# Side-chain replacements in a nanobody against a dual specificity protein phosphatase family protein

Target, from a Deltaproteobacteria bacterium: MREVAPGIFIDGTLNKVCLYPEVNDDTAVIHAAKDPCHRKRLGYTTRGAPKDHPHEHSLREGRHLILNMVDAPEPRYFLPLMFHQARDFAAEHRAQGRALIIHCNEGRSRSTSLALVILATSGALPSASYAEARAAYTALDPLYAPNDGVRLFLETHWAQVCGVYDVDSAVTT

Starting nanobody, numbered sequentially: QVQLQESGGGLVQAGGSLRLSCAASGSISSNYMMGWYRQAPGKQREFVAISAETVTHEAGSVKGRFTISRDNAKNTVYLQMNSLEPEDTAVYYCNVFDMFGLYWGQGTQVTVSA

Predicted complex (target, then binder):
């Protein structure tokens, strides 16, 4: 576990956190992994989550946000919704003085990409482009190593990811 | 609550130097980041530099000319601005990012004449 910004921690120790998510009242957790976290929480044995399930993409339980996030090689497997929910979850719990733990399987790609977006959209890092945000985040966290899928997604969808998640709001701006 | 006070702005000729200061006061968490942003008339606020406890980063547009530094004993961040150009004319804002959120200063005007 490493602190990449004030009160924001990255971890790659997936199985212990997903199966035994015991955290105190001063901590909130984003689980950025379909396997094992989202799969085990929803209880499916199929290759992917059931289509049209209310929690197909995400589940929020108290101080836990569980994302159906796969570190896939292609950008089409990522959704702006996952980043918007992570932003909202982070803002809520940090306003209450909670430390935020963001984890995936290795702590290099999915979790770090969420942290990058959270910091850029909070104003703690530059948000004008992914390239600028990435340069500043990499200075804070040299272990940031996004796979091609999430990197290309952020390069091409940066405005959506940083904007308000609302179809009507996106049309009016 | 965190309060920020910028100082050191003013009028300077192109090629000159200025040093901005930003002092933070109030209840700040023990781990915090401080940064500088600027806003020219009619433009969006843009990133200039950030300082964490062990890391600094300056924007590509000012790299090599501007240097951020920090005095942790005084909760003060500095921006040393060298080789100033008319395009650097803006209001410069400092900020603090801590466990609770982001706090902004009121800004200080920097004007670079040809």
């Amino acid at each position: 576990m490493r602190e990449v910004a004030p009160g924001i921690f990255i971890d790659g120790t997936l199985n212990k956190v997903c199966l035994y998510p015991e955290v105190n009242d001063d901590t909130a957790v984003i689980h950025a992994a379909k396997d094992p976290c989202h799969r085990k929480r929803l209880g499916y044995t199929t290759r992917g989550a059931p289509k049209d399930h209310p929690h197909e993409h995400s589940l929020r339980e108290g101080r836990h946000l569980i994302l159906n996030m796969v570190d896939a090689p292609e950008p089409r497997y990522f959704l702006p919704l996952m980043f918007h929910q992570a932003r909202d979850f982070a803002a809520e719990h940090r306003a209450q003085g909670r430390a935020l733990i963001i984890h995936c399987n290795e702590g290099r790609s999915r979790s770090t990409s969420l942290a990058l977006v959270i910091l850029a959209t909070s104003g703690a890092l530059p948000s004008a482009s992914y390239a600028e945000a990435r340069a500043a985040y990499t200075a804070l966290d040299p272990l940031y190593a996004p796979n091609d899928g999430v990197r290309l997604f952020l390069e091409t969808h940066w405005a959506q990811v940083c904007g308000v998640y609302d179809v009507d709001s996106a049309v009016t701006t | 609550q965190v309060q920020l006070q910028e100082s050191g702005g003013g009028l300077v000729q192109a090629g000159g130097s200025l040093r901005l200061s930003c002092a933070a006061s109030g209840s700040i968490s023990s781990n915090y980041m401080m940064g500088w942003y600027r806003q020219a008339p009619g433009k969006q606020r843009e990133f200039v530099a950030i300082s964490a406890e062990t890391v600094t980063h300056e924007a590509g547009s000012v790299k090599g000319r501007f240097t951020i530094s920090r005095d942790n004993a005084k909760n003060t961040v500095y921006l040393q601005m060298n080789s100033l150009e008319p395009e650097d004319t803006a209001v410069y804002y400092c900020n603090v990012f801590d466990m609770f959120g982001l706090y902004w200063g009121q800004g200080t005007q920097v004007t670079v004449s040809a």

All structures and outcomes are computed predictions, not experimental measurements.

## Asparagine 95 to glycine, phenylalanine 100 to tyrosine

With both CDR3 replacements, the binder is predicted to grip the target less well. Gly95 loses the marginal contact of Asn95 with target Gly123, while Tyr100 rests on target Gly97 as Phe100 does. These small differences do not explain the decline, and the starting sequence remains the working design.

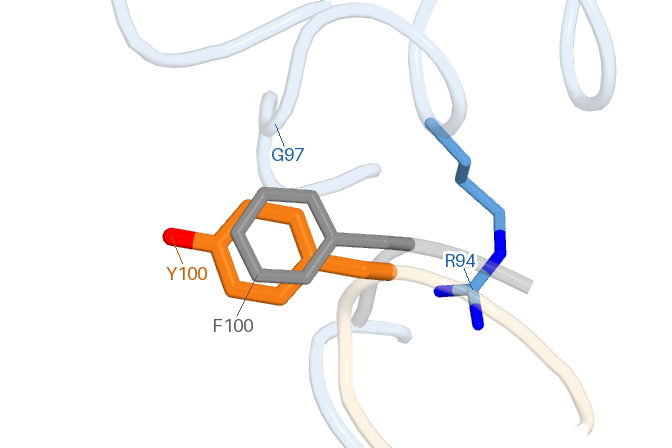
Phenylalanine 100 to tyrosine near target Arg94 and Gly97, with the old side chain gray, the new one orange and target residues blue. Here and below, any dashes link polar atoms that lie close in one sampled model; some don't hold up in repeat predictions, and the text doesn't count them.

## Phenylalanine 97 to asparagine

This variant is predicted to perform worse than the working design. Phe97 in CDR3 lies against target Pro6, Arg94, Leu119 and Ala124, whereas Asn97 reaches only Ala124. Binder Met33 also loses target Ala5, and binder Asp98 loses its backbone hydrogen bond to Arg94. A small polar amide probably cannot fill this largely nonpolar site.

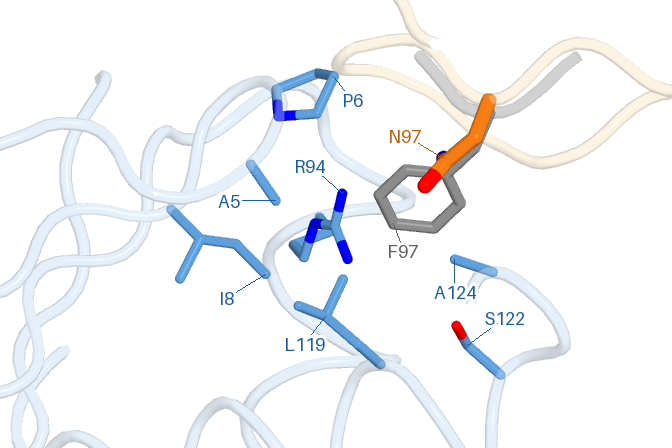
Phenylalanine 97 to asparagine among target Pro6, Arg94, Leu119 and Ala124.

## Tyrosine 32 to histidine, leucine 102 to methionine

Predicted binding worsens sharply with this pair. In the working design, Tyr32 in CDR1 grazes target Pro6 and Leu102 in CDR3 rests on target Gly123. The variant cannot be placed reliably on the target, so contacts offer no explanation.

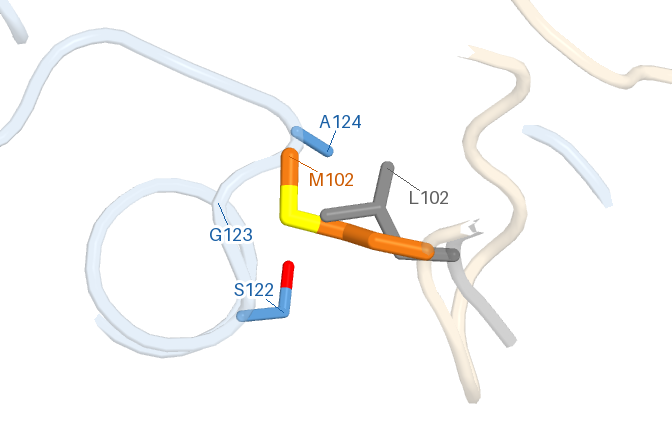
Leucine 102 to methionine, overlaid on the earlier pose beside target Ser122, Gly123 and Ala124.

## Asparagine 95 to valine, phenylalanine 97 to tyrosine

If the binder takes on these replacements, its engagement is expected to be severely impaired. No dependable complex emerges. Tyr97 would bring a hydroxyl into the site around target Pro6 and Leu119, and Val95 would remove a polar group near target Gly123. Either could contribute.

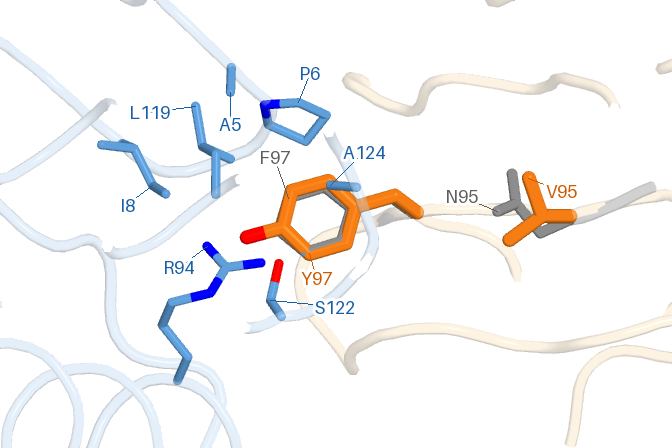
Asparagine 95 to valine and phenylalanine 97 to tyrosine, overlaid on the earlier pose near target Pro6, Leu119 and Ala124.

## Leucine 102 to lysine

The variant's predicted affinity sinks far below that of the working design, and its position on the target is uncertain. Leu102 covers target Gly123, which has no side chain to complement a charge. Compact nonpolar contact plausibly suits this spot better than a flexible, charged lysine.

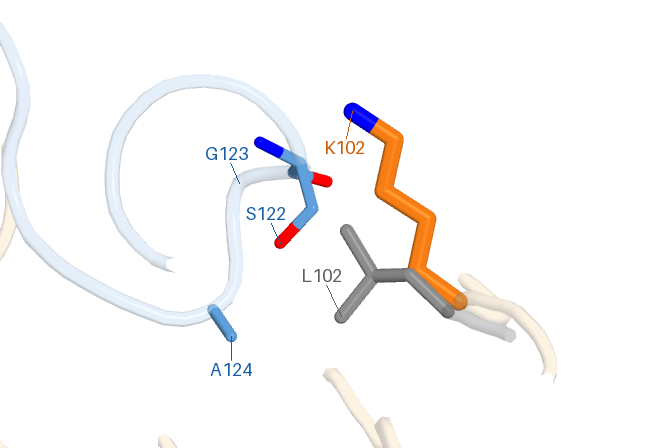
Leucine 102 to lysine, overlaid on the earlier pose beside target Gly123.

## Methionine 33 to isoleucine, phenylalanine 97 to leucine

This variant looks like a much worse binder in the prediction. Ile33 in CDR1 retains the methionine's contacts with target Ala5, Pro6 and Leu140. Leu97 keeps target Pro6 and Ala124 but loses Arg94 and Leu119. Binder Tyr37 gains a hydrogen bond to the Ala124 backbone, and binder Ile50 takes over from Val55 against Leu140. Poorer filling at position 97 is a likely cause, although the replacements are not separated.

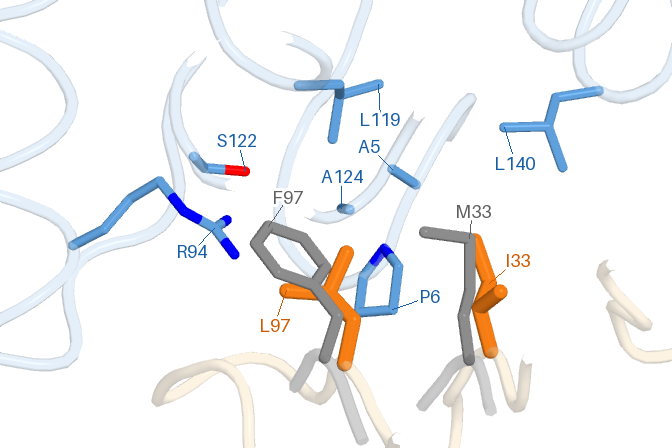
Methionine 33 to isoleucine and phenylalanine 97 to leucine near target Pro6, Arg94, Leu119 and Leu140.

## Phenylalanine 97 to lysine

With lysine here, the binder is predicted to grip far less well, and no reliable arrangement is found. The replacement removes the ring that spans target Pro6, Leu119 and Ala124. It also brings a positive charge toward target Arg94, which is probably unfavorable.

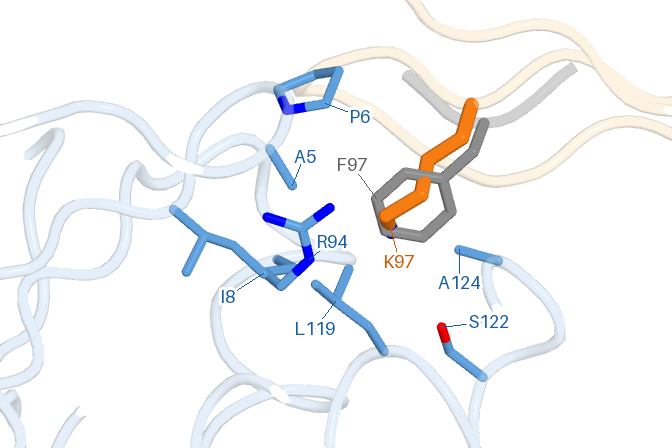
Phenylalanine 97 to lysine among target Pro6, Arg94, Leu119 and Ala124.

## Histidine 57 to tyrosine, leucine 102 to isoleucine

This variant is predicted to outperform the working design. Tyr57 in CDR2 meets the same helical target residues as histidine, namely Ala135, Ala136 and Ala139, and Ile102 stays on target Gly123. A larger ring may cover the alanine surface more fully, but the unchanged partners do not show which replacement helps. Both enter the working design.

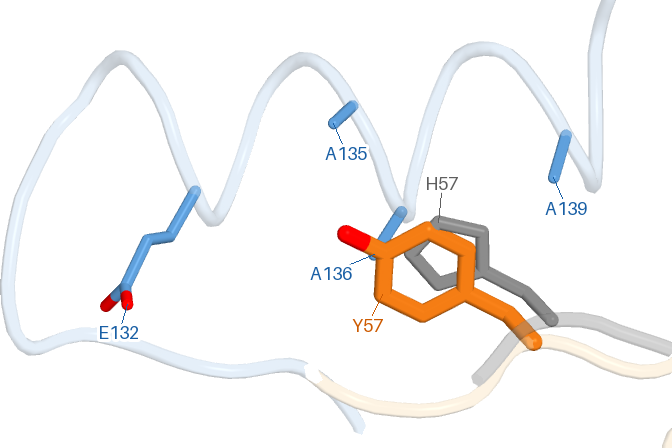
Histidine 57 to tyrosine beside target Ala135, Ala136 and Ala139.

## Phenylalanine 97 to isoleucine

Predicted binding deteriorates greatly. Phe97 in the working design touches target Ile8 as well as Pro6, Arg94, Leu119 and Ala124, while the Ile97 variant has no trustworthy placement. Nonpolar character alone appears insufficient, and the ring's reach and flat shape probably matter.

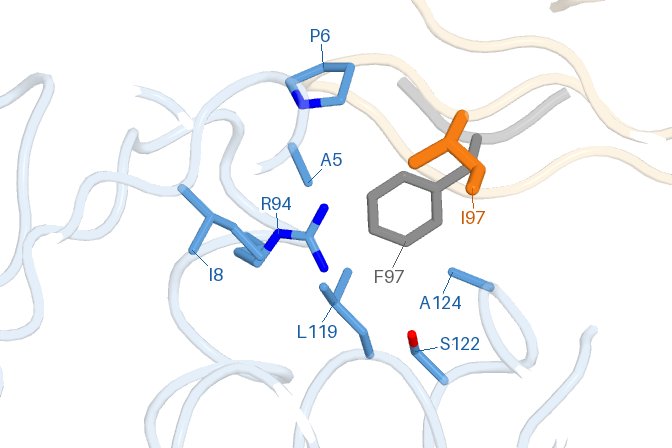
Phenylalanine 97 to isoleucine among target Pro6, Ile8, Arg94, Leu119 and Ala124.

## Isoleucine 50 to proline, phenylalanine 100 to tryptophan

With these replacements, engagement is expected to be heavily impaired. Ile50 in CDR2 only brushes target Ala124 and Leu125, and Phe100 rests on target Gly97. The variant's binding mode is unresolved. Proline may distort the binder's backbone, or tryptophan may be too bulky.

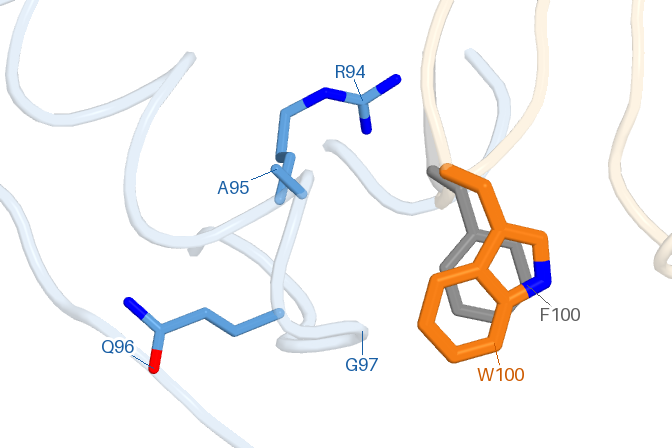
Phenylalanine 100 to tryptophan, overlaid on the earlier pose near target Arg94 and Gly97.

## Methionine 33 to isoleucine, valine 55 to threonine

The variant's predicted affinity rises above that of the working design. Ile33 keeps target Pro6 and exchanges Leu140 for Ala5, while Thr55 in CDR2 preserves the valine's contact with target Ala139. Binder Asn95 gains a hydrogen bond to the target Gly123 backbone, suggesting a small adjustment in fit. Neither replacement can be credited alone, and both are carried forward.

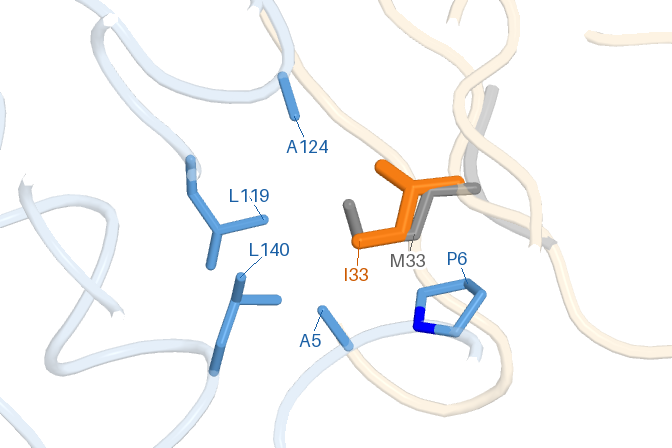
Methionine 33 to isoleucine near target Ala5, Pro6 and Leu140.

## Aspartate 98 to serine, isoleucine 102 to leucine

As modelled, this is a far poorer binder than the working design. Ser98 in CDR3 keeps the backbone hydrogen bond to target Arg94, and Leu102 still meets target Gly123. However, binder Tyr37 loses its hydrogen bond to the target Leu125 backbone, while binder Thr55 and Phe97 lose Ala139 and Ser122, respectively. The interface appears to loosen beyond the replaced positions, for reasons the local contacts leave unclear.

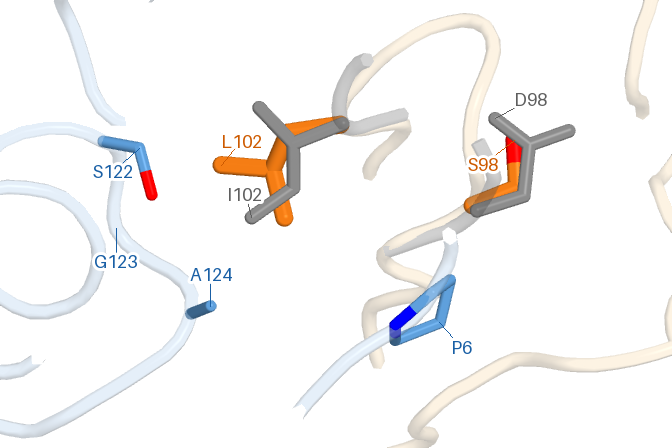
Aspartate 98 to serine and isoleucine 102 to leucine near target Pro6 and Gly123.

## Methionine 99 to proline, phenylalanine 100 to tyrosine

With this CDR3 pair, the predicted grip is much weaker. Pro99 retains the backbone hydrogen bond to target Arg94 and adds contact with Pro6, and Tyr100 stays on target Gly97. Binder Ile33 gains Leu140, but binder Tyr57 loses Ala139 and Phe97 loses Ser122. Proline may constrain the loop unfavorably, although Tyr100, now present in two weaker variants, could also be responsible.

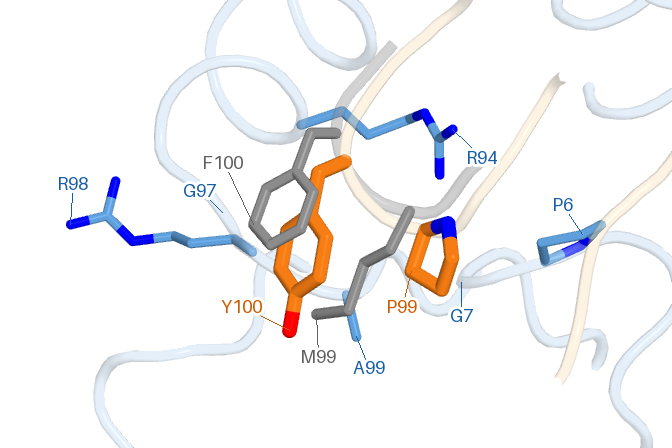
Methionine 99 to proline and phenylalanine 100 to tyrosine near target Pro6, Arg94 and Gly97.

## Asparagine 95 to tyrosine

This variant is predicted to perform better than the working design. Asn95 hydrogen-bonds to the backbone of target Gly123, whereas Tyr95 bonds to the backbone of Ala124 and also lies against that residue. Combining a polar group with a ring probably suits this exposed loop, and appears to outweigh the lost contacts of binder Thr55 with Ala139 and Phe97 with Ser122. Tyr95 joins the working design.

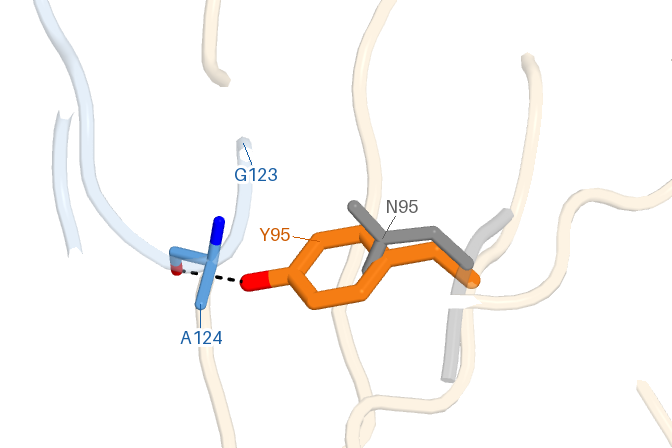
Asparagine 95 to tyrosine beside target Gly123 and Ala124.

## Threonine 56 to tyrosine, phenylalanine 97 to leucine

Predicted binding falls steeply, and the complex cannot be modelled with confidence. Thr56 in CDR2 has only marginal contact with target Ala139, while Phe97 spans target Pro6, Arg94, Leu119 and Ala124. Losing the ring is the likelier cause, given the other results at 97, but Tyr56 is not tested alone.

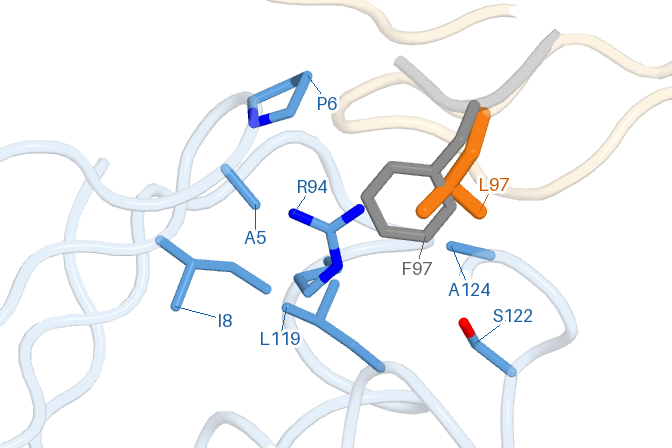
Phenylalanine 97 to leucine, overlaid on the earlier pose among target Pro6, Arg94, Leu119 and Ala124.

## Isoleucine 50 to proline, threonine 55 to isoleucine

If the binder takes on this CDR2 pair, engagement is expected to be greatly impaired. The nanobody docks differently: Pro50 grazes target Glu3 instead of Ala124 and Leu125, and Ile55 meets target Pro142 instead of skimming Ala139 and Leu140. Proline may disrupt the backbone supporting the original fit, though its effect is not isolated.

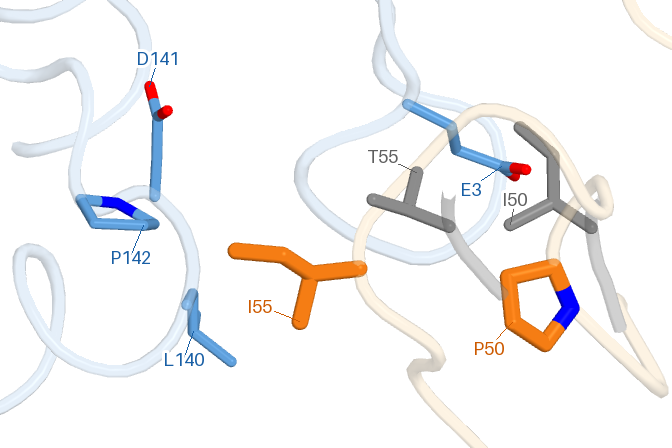
Isoleucine 50 to proline and threonine 55 to isoleucine near target Glu3, Leu140 and Pro142, with the earlier binder overlaid on the new pose.

## Final design

The best design carries Ile33, Thr55, Tyr57, Tyr95 and Ile102. It is predicted to bind far better than the starting nanobody, with a confidently modelled interface.

Final sequence: QVQLQESGGGLVQAGGSLRLSCAASGSISSNYIMGWYRQAPGKQREFVAISAETTTYEAGSVKGRFTISRDNAKNTVYLQMNSLEPEDTAVYYCYVFDMFGIYWGQGTQVTVSA

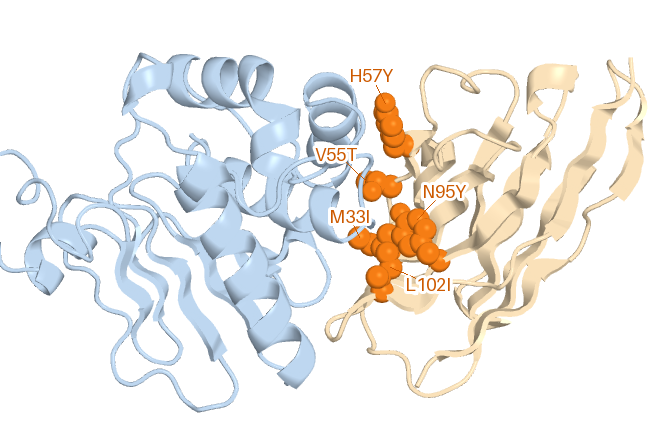
The final complex, with the target pale blue, the binder pale orange and side chains that differ from the start as orange spheres.

## What the predictions favor

The predictions favor phenylalanine at binder position 97, against target Pro6, Arg94, Leu119 and Ala124. Every variant that replaces it fares worse. Along the target's Gly123 to Pro126 loop, they favor tyrosines at 37 and 95 for hydrogen bonds to the backbone, with nonpolar contact from Phe47 and Ile102.

Binder Tyr57 covers the target's alanine-rich helix and Ile33 meets Pro6, although each is adopted only as part of a pair. Binder Asn31 hydrogen-bonds to target Glu3, the backbone at 98 and 99 bonds to target Arg94, and Phe100 covers target Gly97.

The clearest replacements to avoid are polar, charged or aliphatic side chains at 97 and lysine at 102. Proline at 50 or 99, serine at 98 and larger rings at 100 also accompany weaker predicted binding, but only in combination with other replacements.